A protein surface that mixes acidic and basic side chains with nonpolar patches poses a chemical problem: a binder must strip water from it and offer each group something in return. The target here is a rhodanese-like domain-containing protein from a Bdellovibrionales bacterium, and the binder is a nanobody. All structures and binding effects below are computed, not observed.

Target sequence: MSKVSFQSLSQNPHYKDVSDISPEEVWLKKDELYLVDVRGEDEYFGELGHVAGAKLIVLDTLENHLQSLPQNLPVVFICRSGMRSAKASQLAIEAGLTNTYNMMGGMICWNAHSLETEA

Starting nanobody: QVQLQESGGGLVQAGGSLRLTCALSERDDSIYEMGWFRQPPGKEREFVASLLLYFGVAHYTDSVKGRFTISRDNAENTLYLQMNSLKTEDTAVYYCAAIKGDGSGLAEEYDYWGQGTQVTVSS

Folding the sequences together gives this model.
């Protein structure tokens, strides 16, 4: 299991078992993380862009893909505002993926910090 | 149940300014995001701007960036849209909207909607 330490950890305000991390830290450590974007395909290719290398797994289908997610890397879920990805994180944790994190504020906060996006 | 009421619309000449106000009938801490949409004459409703309430971070459609500012007054339970440098293309009915719980930011996923306020920009 990868040992990545996070400086921005906080408890998610809606899901007590979910840990939030900041977009800026996700950007700094992205080569050590497995990134999953749970938005719709039109959003992934839409105006907010997506994080380079993030795997698109639409939330509605996530339960079918949980066993395909790596257990040797921190898994970070991403959505537009951080809400769908917090639910995704809770689902993954319930399925036994305990090294799971939510990117707080989603792609909106990512863009607000002028972090690099791919279209 | 929270209710949204827009005000501040009207007739303004191109280049002018308006400030739209959206009053919430009560505080609802489960509301995660609020926004403004608009429906131009004969067109579908389109996204204008949104504000993530927890983070205070705004997002704007490209056509209004630099001209419109979304903001919130927590003490008054009020969302604002300051519209500067108005263009005739900004003519529309403007709607205030809010998302409670898990939202994608698409119009069909907004839980609460105001009744709309008309903004007409004349040349």
């Amino acid at each position: 299991m990868s040992k990545v330490s996070f400086q921005s950890l906080s408890q998610n305000p809606h899901y007590k078992d979910v840990s939030d991390i900041s977009p800026e830290e996700v950007w700094l450590k992205k080569d050590e993380l497995y990134l999953v974007d749970v938005r719709g395909e039109d959003e992934y290719f839409g105006e907010l862009g997506h994080v380079a290398g993030a795997k698109l797994i639409v939330l509605d289908t996530l339960e079918n893909h949980l066993q395909s997610l790596p257990q040797n890397l921190p898994v970070v879920f991403i959505c537009r505002s951080g809400m769908r990805s917090a639910k995704a994180s809770q689902l993954a944790i319930e399925a036994g993926l305990t090294n799971t994190y939510n990117m707080m504020g989603g792609m909106i906060c990512w863009n607000a910090h002028s972090l690099e996006t791919e279209a | 149940q929270v209710q949204l009421q827009e005000s501040g619309g009207g007739l303004v000449q191109a280049g002018g300014s308006l400030r739209l106000t959206c009053a919430l009938s009560e505080r609802d801490d489960s509301i995660y995001e609020m926004g403004w949409f608009r429906q131009p004459p004969g067109k579908e409703r389109e996204f204008v701007a949104s504000l993530l309430l927890y983070f205070g971070v705004a997002h704007y459609t490209d056509s209004v960036k630099g001209r419109f500012t979304i903001s919130r007054d927590n003490a008054e339970n009020t969302l604002y849209l300051q519209m500067n440098s108005l263009k005739t293309e900004d003519t529309a009915v403007y709607y205030c909207a809010a998302i409670k719980g898990d939202g994608s930011g698409l119009a069909e996923e907004y839980d609460y909607w105001g009744q709309g306020t008309q903004v007409t920009v004349s040349s």

Residues are numbered sequentially along each chain, without an antibody scheme. In the starting model, the binder's CDR1 places Y32 against target S81 and M83, with a hydrogen bond to the S81 backbone, while E33 forms a salt bridge with target R80. In CDR2, L52, F55, V57 and H59 cover a patch that includes target M104, G105, I108 and C109. In CDR3, D102 lies against target R84 and pairs with target K87. Each variant is made from the best design so far, called the parent, and compared with it.

Applied to the parent, Y32F+S104G is predicted to disfavor binding. Phenylalanine keeps the CDR1 ring but lacks the hydroxyl with which tyrosine can bond to the target's S81 backbone. Glycine replaces a CDR3 serine that only grazes target E43, R80 and R84. The variant has no reliable modelled pose, so the lost hydroxyl is only a possible cause.

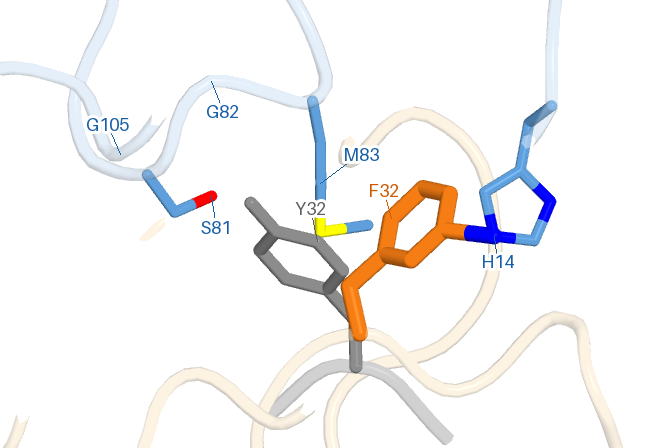
Y32F is shown near target H14, S81 and M83, with the old side chain gray, the new one orange and target residues blue. Only one of the repeated predictions is pictured each time, with dashes for its possible hydrogen bonds; only those that persist from model to model count as bonds in the text.

As for Y32E+L52H+S104V, the binder ends up binding worse in the prediction. Glutamate puts a charge where a ring covered target M83, histidine brings polarity to a leucine site against target G105 and I108, and valine replaces the peripheral serine. The first two could disturb nonpolar packing, but the placement is again too uncertain to tell.

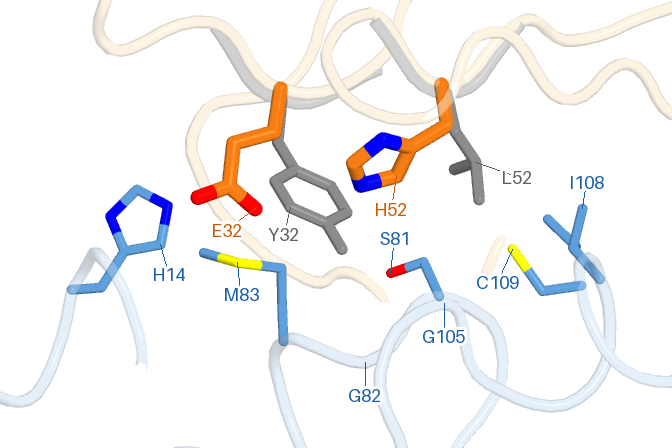
Y32E and L52H are shown near target S81, M83, G105 and I108, with the variant laid onto the parent's pose.

The binder is changed by S50D+G101V+D102H. What follows for predicted binding is impairment. S50 in CDR2 and G101 in CDR3 only brush target R80 and M83, respectively, whereas D102 supplies the negative charge for target K87. Losing that charge could be costly, though with three edits and no dependable pose this remains conjecture. The starting design is still the parent.

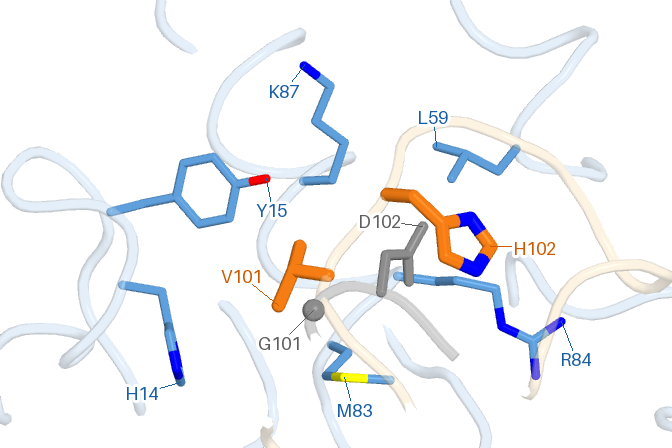
D102H and G101V are shown near target M83, R84 and K87.

Mutant L106R shows enhanced target binding in the model. This CDR3 leucine has no lasting contact, but the longer, positive arginine reaches target D42 and forms a salt bridge. Binder D102 also gains packing and hydrogen bonds with target S81, so part of the benefit may come from how the loop settles. This variant becomes the parent.

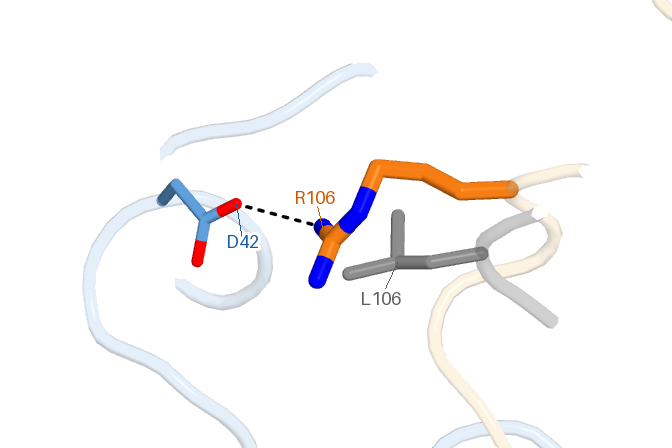
L106R is shown with target D42.

According to the prediction, I99R+G105D makes the binder better at holding the target. In CDR3, D105 forms a salt bridge with target R80, which the glycine hardly reached. R99 replaces an isoleucine with no stable contact and brings a like charge close to that same arginine. Binder T61 and D62 also pick up contacts with target E47. The aspartate is the likelier source of the gain, but the edits are not separated, and both are carried forward.

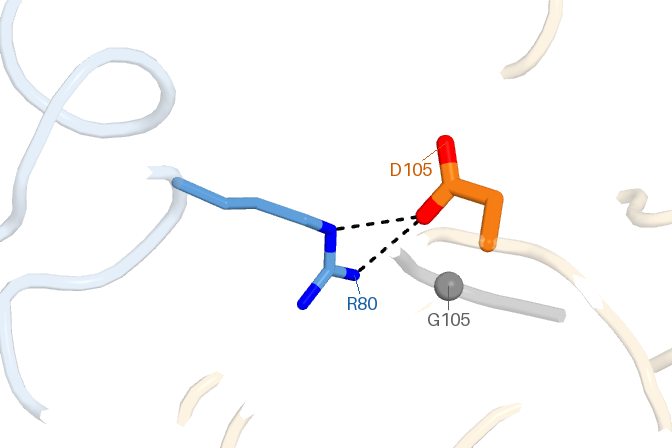
G105D is shown with target R80.

The binder bearing R106P+Y110I is expected to engage the target far less tightly than the parent does. By now R106 has no persistent target contact, and Y110, also in CDR3, only skims target R80, so direct contacts do not explain the drop. Proline's restricted backbone or the loss of the aromatic ring may reshape the loop, but the model gives no trustworthy pose.

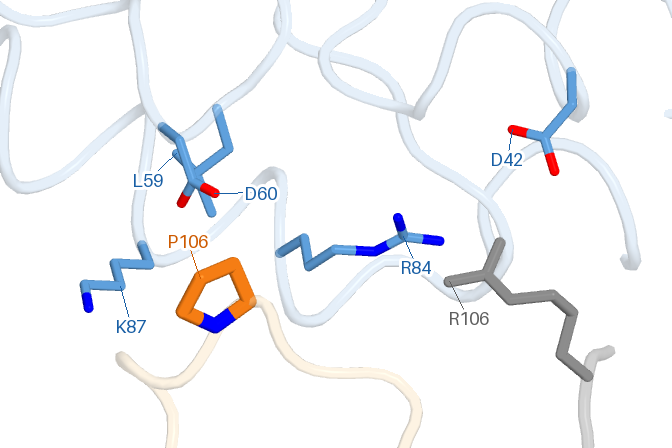
R106P is shown near target D42, R84 and K87, with the variant laid onto the parent's pose.

Applied to the parent, F55Y strongly favors binding in the prediction. This CDR2 ring stays against target M104 and G105, loses its contact with target C109 and gains a hydrogen bond to target D20. Tyrosine seems suited to a spot where a packing surface borders a carboxylate, since it can serve both. Binder Y32 and Y54 gain packing on target H14 and P13, respectively, while the contacts of T61 and D62 with target E47 disappear, including an unfavorable approach of like charges. The edit is kept.

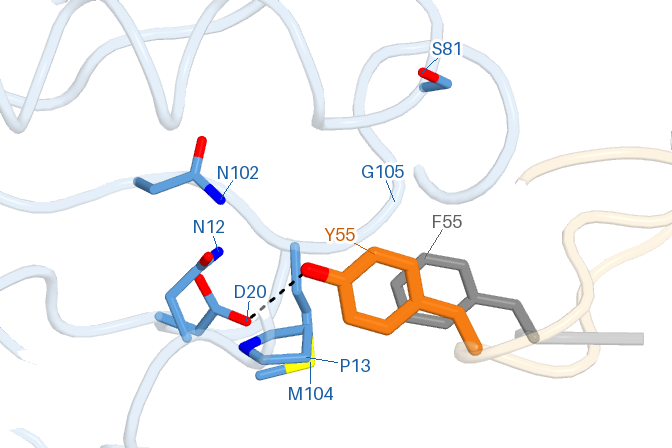
F55Y is shown with target D20, M104 and G105.

As for Y54F+K100T+S104R, the binder ends up with better predicted binding. In CDR2, F54 rests on target P13 as the tyrosine did, and in CDR3, T100 is as marginal to target M83 as the lysine was. The clear change is at binder position 104, where serine hardly met the target and arginine now forms salt bridges with target D42 and E43. That acidic pair plausibly outweighs the nearby positive charge of target R84, although no variant isolates the arginine. All three edits enter the parent.

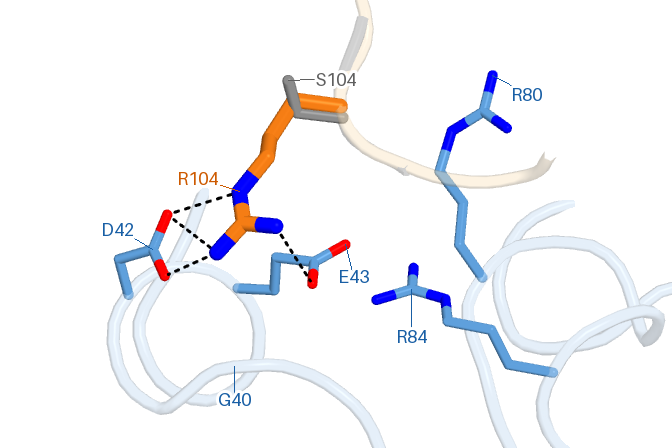
S104R is shown with target D42, E43, R80 and R84.

The binder is changed by G103I+Y110K. What follows is a large computed impairment of binding. In CDR3, the backbone of G103 hydrogen-bonds to target R80; isoleucine packs against that arginine instead, while K110 loses the tyrosine's faint contact with it. Binder D102 and D105 both lose their salt bridges to target R80, suggesting that added bulk, added positive charge or both upset the arrangement around it.

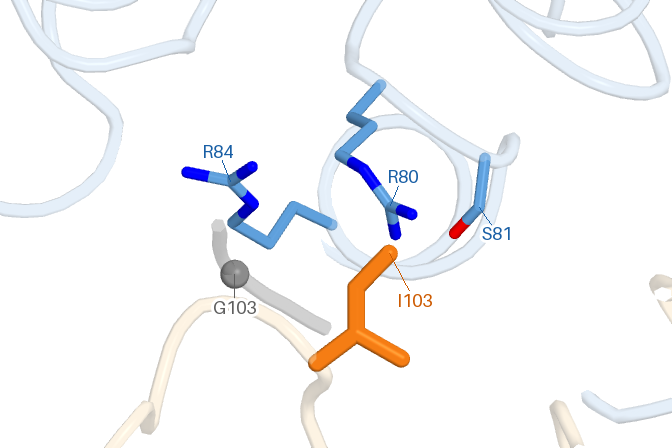
G103I is shown with target R80, S81 and R84.

Mutant Y32N+F54L shows diminished binding in the model. Asparagine hydrogen-bonds to target H14 and still touches M83, but gives up the tyrosine's packing on target H14 and S81 and its bonds to the S81 and M83 backbone. Leucine still rests on target P13, and binder D105 ends up near the like charge of target E47. The small amide probably cannot replace all that the tyrosine does, though L54 may share the cost.

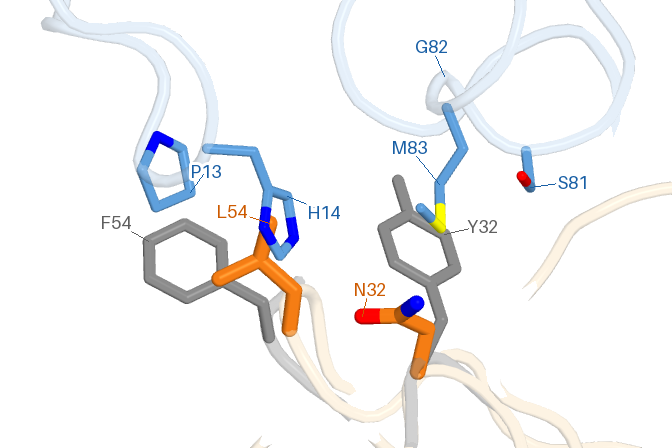
Y32N and F54L are shown with target P13, H14, S81 and M83.

According to the prediction, H59I+T100M+D105W makes the binder much worse at holding the target. I59 keeps the histidine's packing on target I108, and M100 remains at the fringe of target M83. Tryptophan spreads across target E47, L48, R80 and I108, but sacrifices the salt bridge to R80, and binder R104 loses its bridge to target E43. Broader contact apparently fails to make up for lost charge pairing.

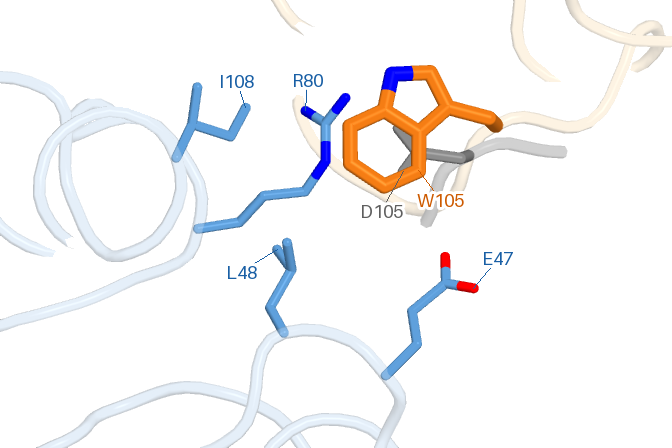
D105W is shown with target E47, L48, R80 and I108.

The binder bearing G103D is predicted to engage the target less tightly than the parent does. The backbone hydrogen bond to target R80 survives, but the new carboxylate gains no salt bridge, and binder Y32 loses its bond to the target's M83 backbone. Since this edit stands alone, it suggests that the loop prefers glycine's small size or backbone freedom here, even to an acid near the target's arginines.

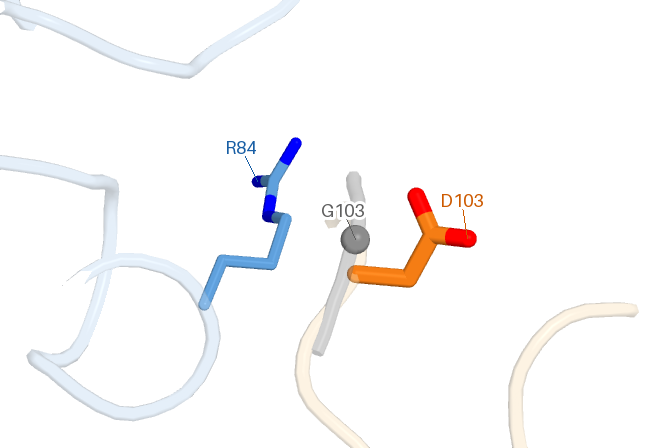
G103D is shown with target R84.

Applied to the parent, G103V+D105G is computed to disfavor binding heavily. With valine, the backbone hydrogen bond moves from target R80 to R84, and glycine at binder position 105 gives up the salt bridge to R80. Binder Y32, H59 and D102 lose packing on target S81, I108 and R84, respectively. Either edit could contribute, and the spread of losses suggests that the binder sits differently.

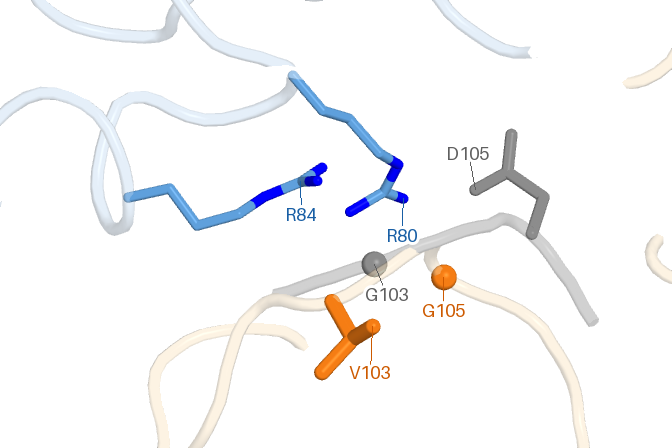
G103V and D105G are shown with target R80 and R84.

As for T100S, the binder is expected to bind about as well as before. Both small hydroxyl side chains make only glancing contact with target M83, so threonine's extra methyl group seems to matter little. The parent keeps T100.

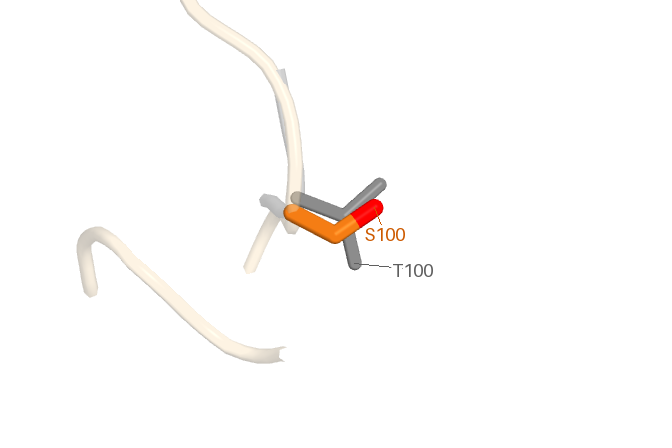
T100S is shown, with no target residue close enough to be drawn.

The binder is changed by D102N. What follows for predicted binding is severe impairment. In the parent, the aspartate forms salt bridges with target R80 and R84, hydrogen-bonds to S81 and lies against M83 and R84. Asparagine is nearly the same size but neutral, and holds none of these contacts. Binder Y32 also loses its grip on target H14 and S81. This single edit points to the negative charge as an anchor for the surrounding interface.

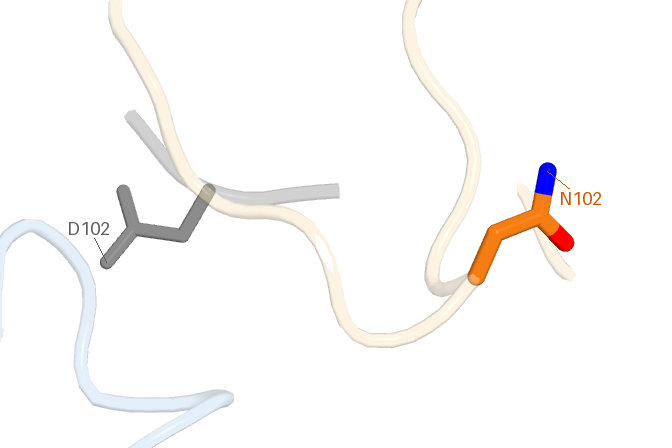
D102N is shown with the parent laid onto the new pose and no target residue close enough to be drawn.

The best design overall carries Y54F+F55Y+I99R+K100T+S104R+G105D+L106R. It is predicted to bind far better than the starting nanobody, and its interface is modelled with confidence.

Final nanobody: QVQLQESGGGLVQAGGSLRLTCALSERDDSIYEMGWFRQPPGKEREFVASLLLFYGVAHYTDSVKGRFTISRDNAENTLYLQMNSLKTEDTAVYYCAARTGDGRDRAEEYDYWGQGTQVTVSS

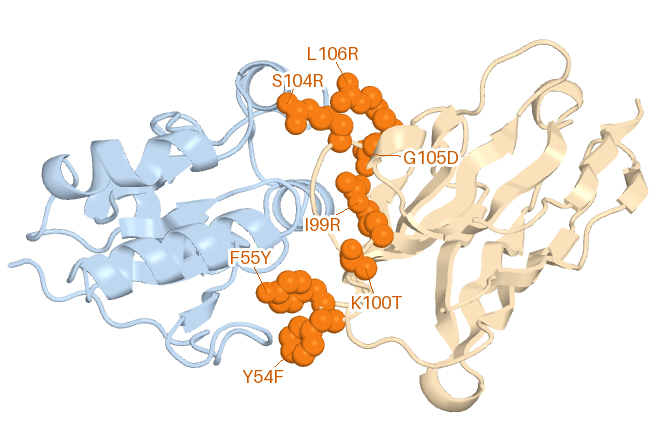
The whole final complex is shown with the target pale blue, the binder pale orange and the side chains that differ from the start as orange spheres.

For this target, the predictions favor a CDR3 whose charges complement the surface: aspartate at 102 between target R80 and R84, aspartate at 105 facing target R80, and arginine at 104 facing target D42 and E43, with glycine at 103. Binder E33 adds its own pairing with target R80. Arginine at 106 helps when introduced, although its direct contact does not last.

Beside these charges, the predictions favor tyrosine at binder position 55, to cover target M104 and G105 while bonding to D20, and tyrosine at 32, to join packing with hydrogen bonds along target S81 and M83. Binder L52, V57 and H59 pack around target I108, and F54 covers target P13. The best-supported changes to avoid are neutralizing D102 and adding a side chain at 103. Variants that replace Y32 or D105, or put proline at 106, also fare worse in the model, though always alongside other edits.